The target is a Ras family GTPase from Entamoeba.

Target sequence: MTDVNICLFGLSQSGKTTFSNIVRGGEFQEDFVETQSRTQDRFTFTIDTISFNGSIYDEPGNNFKDLKATVSTYATSGLIHIFIGSETNPTDCKFIEHYIEQPQYKDCVNDDNLICVIMTKKDLVQDFDTTSVKAAADSYKGLFYELDLHDIEMVKKVFGEILSKYAEMKGIKPQSKQESSKKNGKKDTSKKEKKGVCILF

Starting minibinder: MKVYVAKNNEIINLIFELEDGSKQVIRLKNGKVLEGEPLIEAVMEEEDKTVVFARLKDARVLITIPRKEGEDKVQVYVVEN

Modelled complex:
Amino acid sequence: MTDVNICLFGLSQSGKTTFSNIVRGGEFQEDFVETQSRTQDRFTFTIDTISFNGSIYDEPGNNFKDLKATVSTYATSGLIHIFIGSETNPTDCKFIEHYIEQPQYKDCVNDDNLICVIMTKKDLVQDFDTTSVKAAADSYKGLFYELDLHDIEMVKKVFGEILSKYAEMKGIKPQSKQESSKKNGKKDTSKKEKKGVCILF
Amino acid sequence: MKVYVAKNNEIINLIFELEDGSKQVIRLKNGKVLEGEPLIEAVMEEEDKTVVFARLKDARVLITIPRKEGEDKVQVYVVEN
């Protein structure tokens, strides 16, 4: 069981809330008008034999009463950062580019963080230019994906890939359970090979 | 969409006239967006500028407000839905 918190970043109608709902086991839903408050939701997600759990924090995009403190506080709430923008809205790309360039964000991010950029609604836009936001992800040695959020299974697969990369960065390895003969019906508990959690993709 | 600028004392109004004839307004005072403006989604303070993201009825807007001398060069980038 691996504990990890996730911070979501994105403007309204970027697909941020929809992404969160899907990876928490829900169905596709359109984004709602965001509240002015940060939200926190629990998730559990399993990849092969490894379970992940933690909180998904959803930063509202416009808490400008305390912008500087919000950036520092929010960016340190989770080790995985997922920036979400819509390919139907080119200003989402500029949001991502400007956000990661803020000094208060840069000061909070280090090698323990996994940065991911997801562009949504690729099904609605042909030939959208993602060069700048992919470069932003690359600058942090992070991940980049383009998704149609209607494809629930692909969304979950991508989320699993993100979690697997995080586990790899932390040195968490999957157990060799798939080679194990613990399916011989005896419920044998004499397996003594242990030195940590292992994650298999 | 049409974008107008109207100054009234220390307040600059950025007026966005939508295709249906309605208007939405973003107000600046001393180079800053007024607190609590309902159209604003995010404000980022960078070293030499303020970057503002807003959502209009049928468009998204990015406003760049320089903080250096010559701050009368506010840039407005509009993406219509």
């Amino acid at each position: 069981m691996t504990d990890v918190n996730i911070c979501l970043f994105g403007l309204s109608q970027s697909g941020k809330t929809t992404f969160s709902n899907i990876v928490r086991g829900g169905e596709f839903q359109e984004d709602f008008v965001e509240t002015q408050s940060r939200t926190q939701d629990r998730f559990t997600f399993t990849i092969d034999t490894i379970s992940f759990n933690g909180s998904i924090y959803d930063e509202p995009g416009n808490n400008f009463k305390d912008l500087k403190a919000t950036v520092s506080t929010y960016a340190t709430s989770g080790l995985i950062h997922i920036f979400i923008g819509s390919e139907t809205n080119p200003t989402d790309c500029k949001f991502i580019e400007h956000y990661i360039e803020q000094p208060q964000y840069k000061d909070c991010v280090n090698d323990d963080n996994l940065i991911c950029v997801i562009m949504t609604k690729k099904d609605l836009v042909q030939d959208f230019d993602t060069t700048s936001v992919k470069a932003a992800a690359d600058s942090y040695k992070g991940l980049f994906y383009e998704l149609d959020l209607h494809d629930i299974e692909m969304v979950k697969k991508v989320f699993g890939e993100i979690l697997s990369k995080y586990a790899e960065m932390k040195g968490i390895k999957p157990q060799s359970k798939q080679e194990s003969s613990k399916k011989n019906g005896k419920k044998d508990t004499s397996k003594k090979e242990k030195k940590g959690v292992c994650i298999l993709f | 969409m049409k974008v107008y600028v109207a100054k009234n004392n220390e307040i600059i109004n950025l007026i966005f006239e939508l295709e249906d004839g309605s208007k939405q307004v973003i107000r600046l005072k001393n180079g800053k967006v007024l607190e609590g403006e309902p159209l604003i989604e995010a404000v980022m303070e960078e070293e030499d500028k303020t970057v503002v993201f807003a959502r209009l009825k049928d468009a998204r807007v990015l406003i760049t407000i320089p903080r250096k001398e010559g701050e009368d060069k506010v840039q407005v980038y509009v993406v219509e839905n």

Every structure and every change in binding described here is a computed estimate, not a measurement.

How does a binder with M to S at position 44 and R to K at position 60 fare against the starting design? It is predicted to fare far worse. Binder M44 originally nestles among target F95, H98, Y99 and Q102, while R60 hydrogen-bonds to target S12 and Q13. The variant cannot be placed reliably, so its contacts are unknown, but serine is probably too small to fill methionine's place.

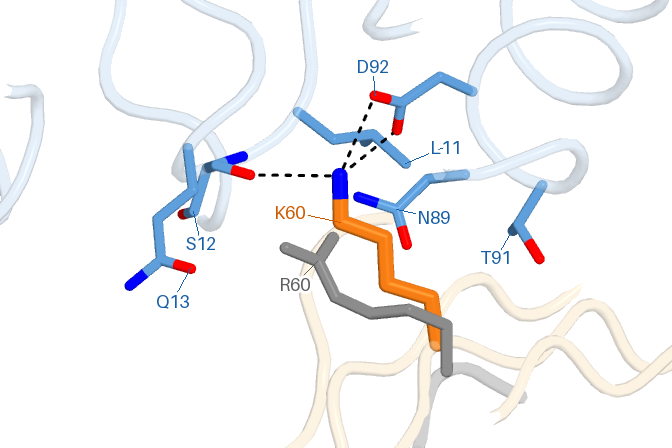
R to K at position 60, with the old side chain gray, the new one orange, and target residues including S12, Q13 and D92 blue. The close-ups each come from a single predicted structure, whose polar contacts are dashed; the description keeps to bonds found in a majority of the models.

Would E to Y at position 37 and E to K at position 41 tighten or loosen the starting design's grip? Loosen it greatly, the prediction says, leaving no dependable pose. Binder E37 has no lasting contact, whereas E41 touches target L11 and hydrogen-bonds to S12 and N62. Reversing the charge at 41 is thus the likelier cause, though this step does not isolate it.

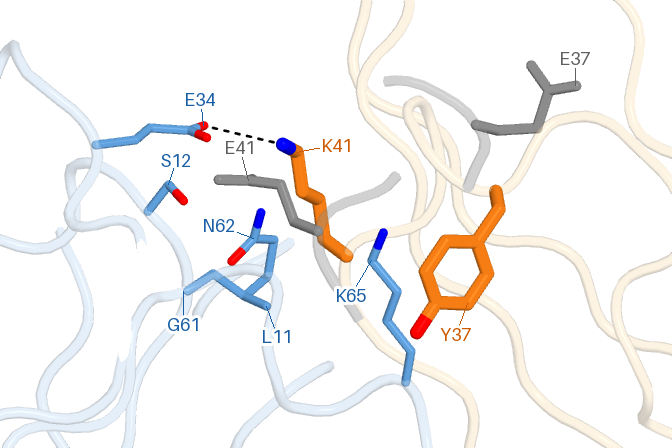
E to K at position 41 and E to Y at position 37, with target L11, S12, N62 and K65.

Up, down or flat: binding after E to R at position 41 and E to N at position 45? Down, as modelled. Binder R41 keeps a hydrogen bond to target S12 but loses L11 and the backbone bonds with S12 and N62. Position 45 only grazes the target either way. Elsewhere, binder M44 gains target L67, but binder R60 releases the target's S12 backbone and binder V79 leaves target T91.

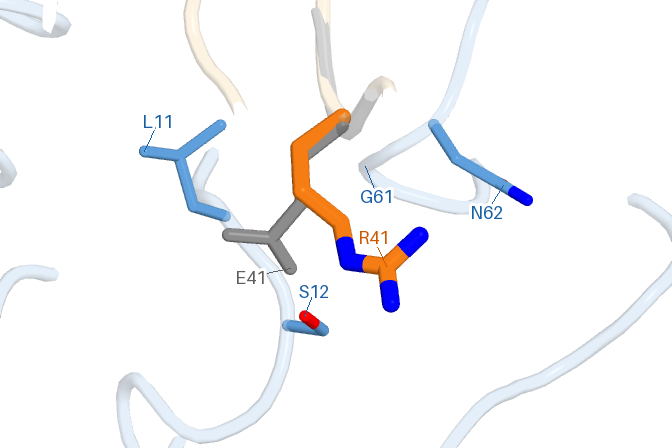
E to R at position 41, beside target L11, S12, G61 and N62.

Does E to R at position 41, paired with E to D at position 46, raise, lower or preserve binding? It lowers predicted binding sharply, and no trustworthy pose emerges. Binder E46 hydrogen-bonds to target H98 in the starting design. The shorter aspartate may not reach, adding to the likely cost of losing binder E41.

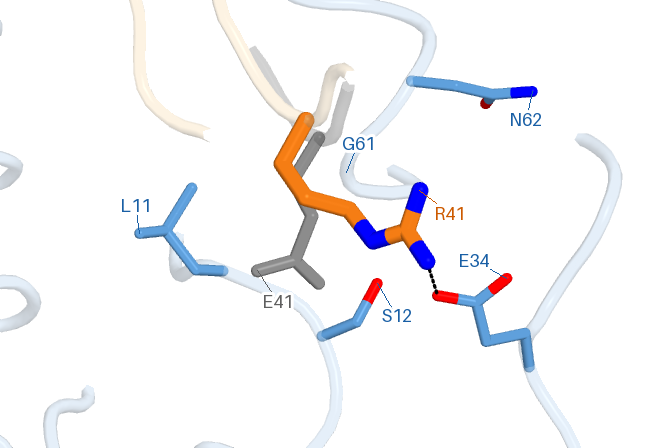
E to R at position 41, with target S12, E34 and N62.

If a variant with L to M at position 62 and V to Q at position 79 were built, would it beat the starting design? Most likely, yes, according to the prediction. Binder M62 keeps leucine's contact with target K94 and also reaches H98. Where binder V79 simply rests on target P90 and T91, glutamine hydrogen-bonds to N89 and T91, suggesting that an amide suits this polar patch. The pose also shifts, and neither replacement can take sole credit. Both carry forward in the best design so far.

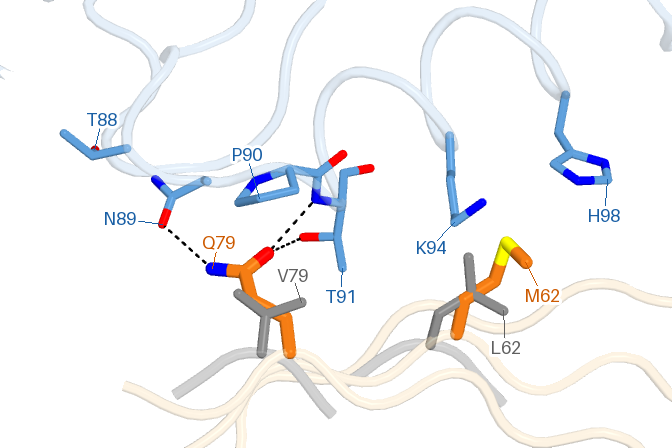
V to Q at position 79 and L to M at position 62, with target N89, T91, K94 and H98.

How do E to N at position 37 and F to Y at position 53 fare against the best design so far? Far worse, by prediction. Binder Y53 retains the ring's contacts with target L11, K94 and F95 and adds hydrogen bonds to K94 and H98. The backbone of binder N37 newly bonds to target K65. These gains do not explain the decline, though burying a hydroxyl may be costly.

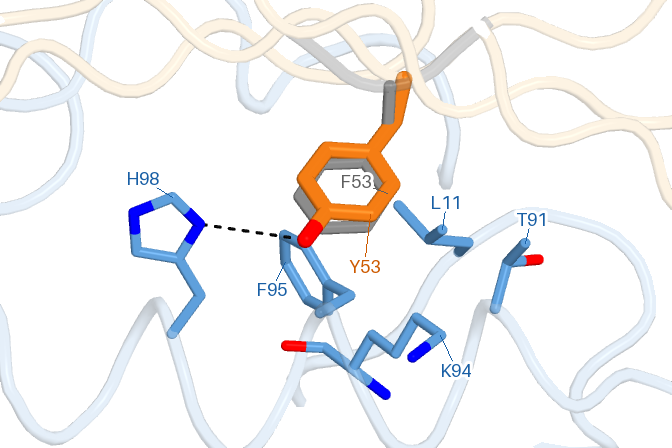
F to Y at position 53, among target L11, K94, F95 and H98.

Would E to M at position 45 and R to K at position 60 tighten or loosen the grip? They are expected to loosen it. Binder position 45 stays at the fringe. Binder K60 loses arginine's hydrogen bond to target Q13, while gaining contact with T91 and a salt bridge to D92. Arginine's broader hydrogen-bonding head may suit this site better, although the loss of binder E45 could also matter.

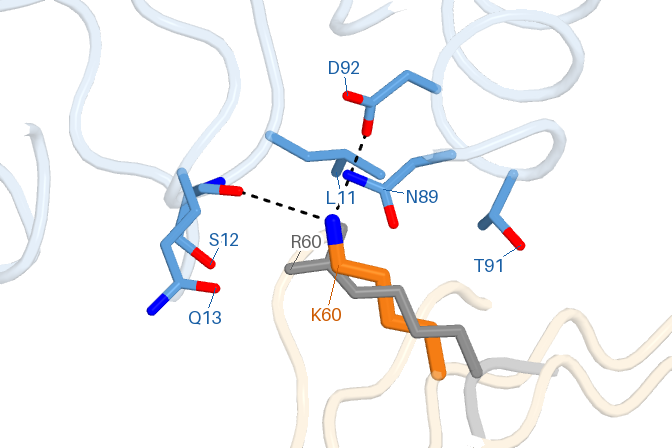
R to K at position 60, near target S12, Q13, T91 and D92.

Up, down or flat: binding after M to D at position 44 and Y to R at position 77? Far down, as computed, with no reliable placement. Binder Y77 normally lies against target K94. Aspartate at 44 would put a charge where methionine meets the target's F95 and Y99 rings, probably a poor exchange.

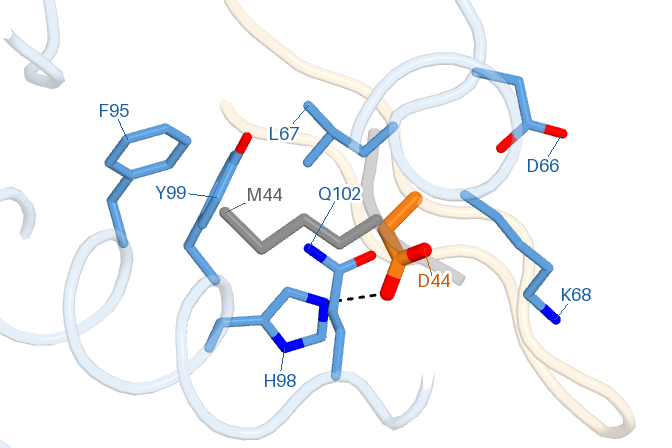
M to D at position 44, with target F95, H98, Y99 and Q102.

Do F to Y at position 53 and Q to L at position 79 raise, lower or preserve binding? They lower it greatly in the prediction, and the pose becomes uncertain. Leucine cannot reproduce the side-chain hydrogen bonds from binder Q79 to target N89 and T91, and tyrosine again brings a hydroxyl toward target L11 and F95. Either could contribute.

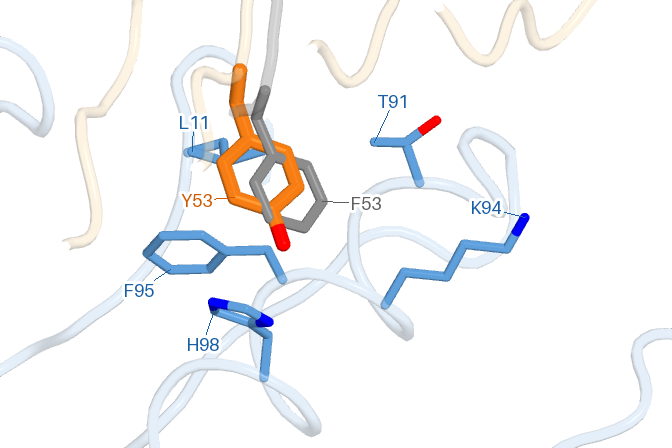
F to Y at position 53, beside target L11, T91, K94 and F95.

Would a binder built with R to A at position 60 and Q to L at position 79 beat the best design so far? Probably not; it is predicted to fall far short. Binder A60 merely brushes target T91, and L79 rests on target P90, T91 and K94, so both positions lose their hydrogen bonds. The pose shifts, and binder E41 and R55 each lose a bond to target S12, while binder F53 trades target L11 for H98.

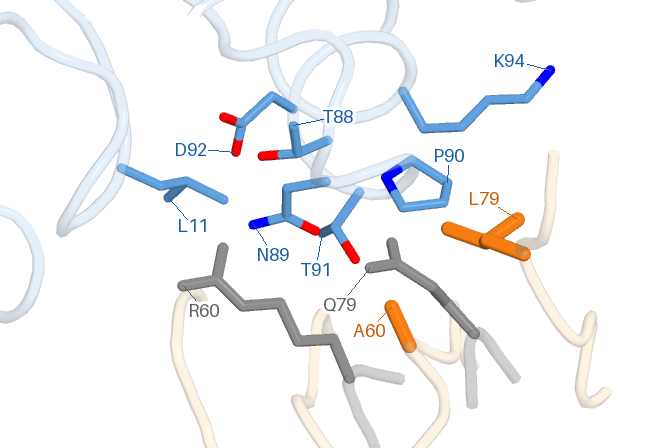
Q to L at position 79 and R to A at position 60, with target N89, P90, T91 and K94.

How does the variant with V to A at position 43 and V to Q at position 51 compare? It is predicted to fare better. Binder V43 only skims target F64, but in a shifted pose alanine settles against both F64 and L67. Binder Q51 largely gives up valine's contact with target H98. The smaller residue at 43 may let the strand sit closer, though the two effects are not separated. Both replacements join the best design so far.

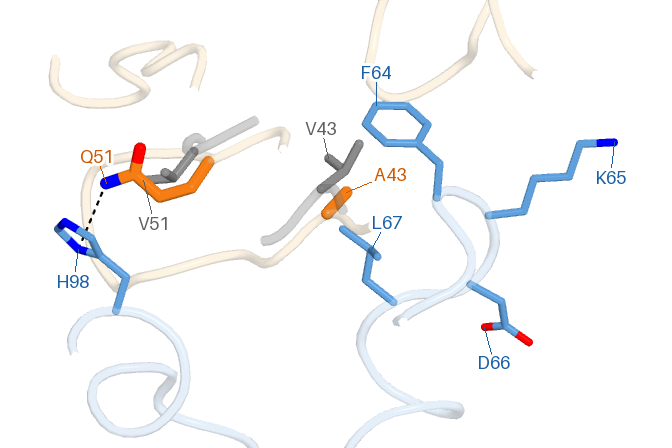
V to A at position 43 and V to Q at position 51, with target F64, L67 and H98.

Would R to Q at position 55 and Q to I at position 79 tighten or loosen this design's grip? Loosen it considerably, as modelled. Binder R55 hydrogen-bonds to target S12 and Q13, whereas the shorter glutamine finds no stable partner. Binder I79 touches target P90 and T91 without glutamine's hydrogen bonds, and binder M62 loses target H98. Nonpolar contact seems a poor substitute for these polar links.

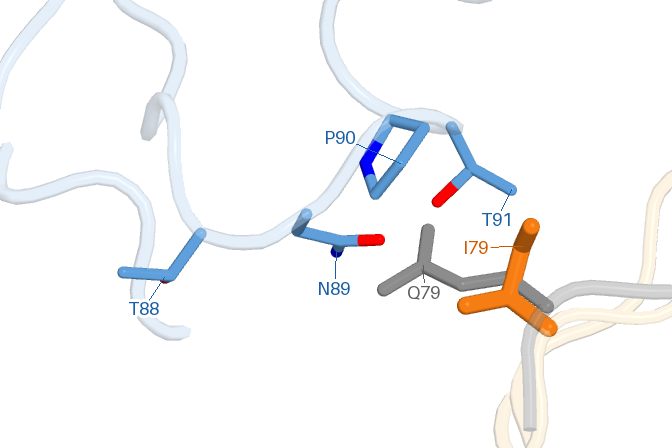
Q to I at position 79, beside target T88, N89, P90 and T91.

Up, down or flat: binding after A to V at position 42 and E to Y at position 45? Steeply down, by prediction. Binder V42 keeps target F95 and adds L11. Position 45 moves from target L67 and Q102 to K68 and Q104, and binder E46 loses its hydrogen bond to target H98. The extra bulk may nudge the strand out of place, but the contacts alone hardly explain so large a drop.

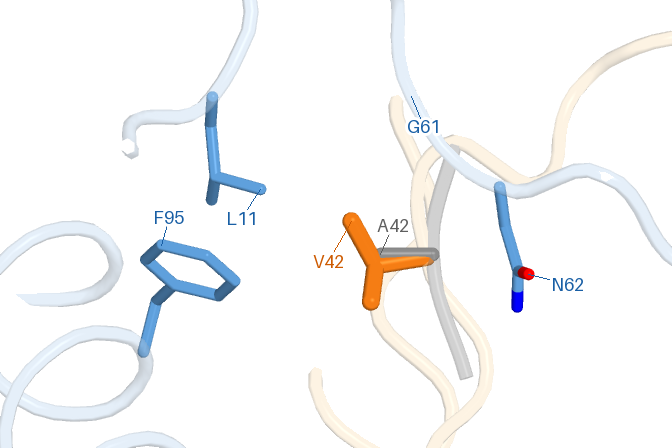
A to V at position 42, with target L11, G61, N62 and F95.

Do F to M at position 53 and R to I at position 55 raise, lower or preserve binding? They lower computed binding severely, leaving no credible pose. Methionine lacks the flat ring that binder F53 sets against target L11, T91, K94 and F95. Isoleucine cannot supply arginine's hydrogen bonds to target S12 and Q13, so both losses plausibly count.

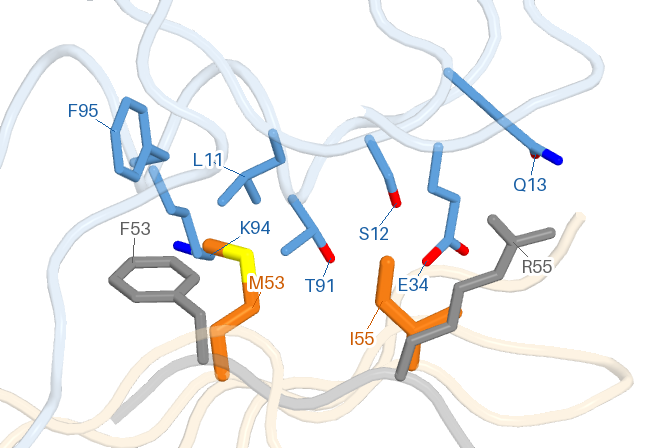
F to M at position 53 and R to I at position 55, laid onto the earlier design's pose near target L11, S12, Q13 and F95.

Assuming a variant with M to H at position 44 and R to Y at position 60 were built, would it beat the best design so far? Probably not; it is expected to fall far short, and it cannot be positioned with confidence. Histidine is stiffer and more polar than methionine and may fit poorly beside target F95 and Y99. Tyrosine is unlikely to reproduce the bonds from binder R60 to target S12 and N89.

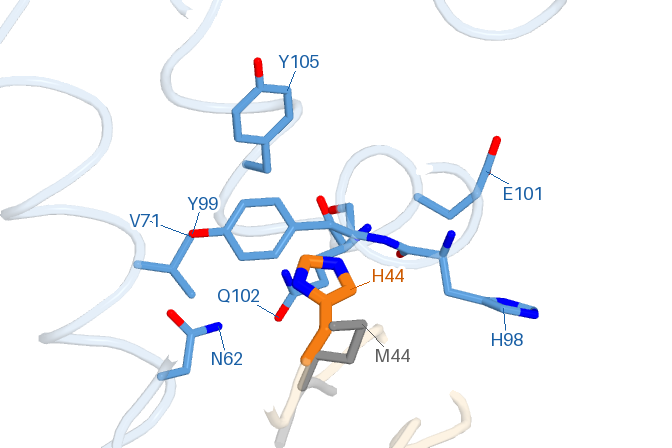
M to H at position 44, laid onto the earlier design's pose near target H98, Y99 and Q102.

Which design comes out best overall? The one carrying A43, Q51, M62 and Q79, which has a confidently modelled interface and is predicted to bind far better than the start.

Its sequence: MKVYVAKNNEIINLIFELEDGSKQVIRLKNGKVLEGEPLIEAAMEEEDKTQVFARLKDARVMITIPRKEGEDKVQVYVQEN

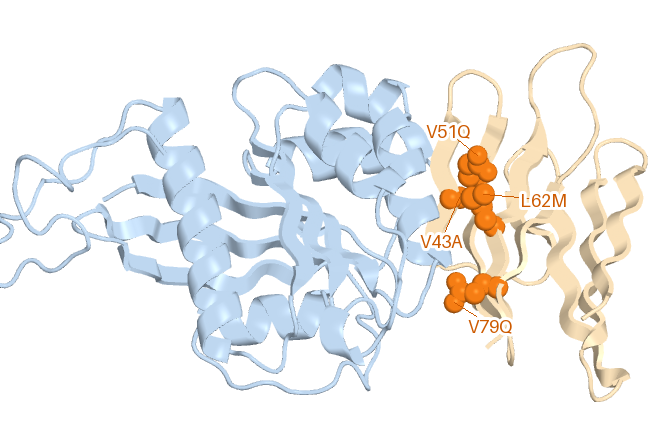
The whole final complex, with the target pale blue, the binder pale orange and the side chains that differ from the start as orange spheres.

What does this target want from a binder? The predictions favor a nonpolar center, with flexible binder M44 against target F95, H98 and Y99, aromatic F53 against target L11, K94 and F95, and M62 spanning target K94 and H98. Small alanines suit binder positions 42 and 43, beside target F95, F64 and L67. Around this center they favor long hydrogen-bonding side chains: binder E41, R55 and R60 at the target's S12 and Q13 loop, binder E46 at target H98, and binder Q79 at target N89 and T91.

Because the replacements come in pairs, individual preferences remain inferences. Still, the predictions argue against a positive charge at binder position 41, added bulk at 42 and 45 together, polar residues at 44, tyrosine or methionine at 53, giving up either arginine, and nonpolar residues at 79.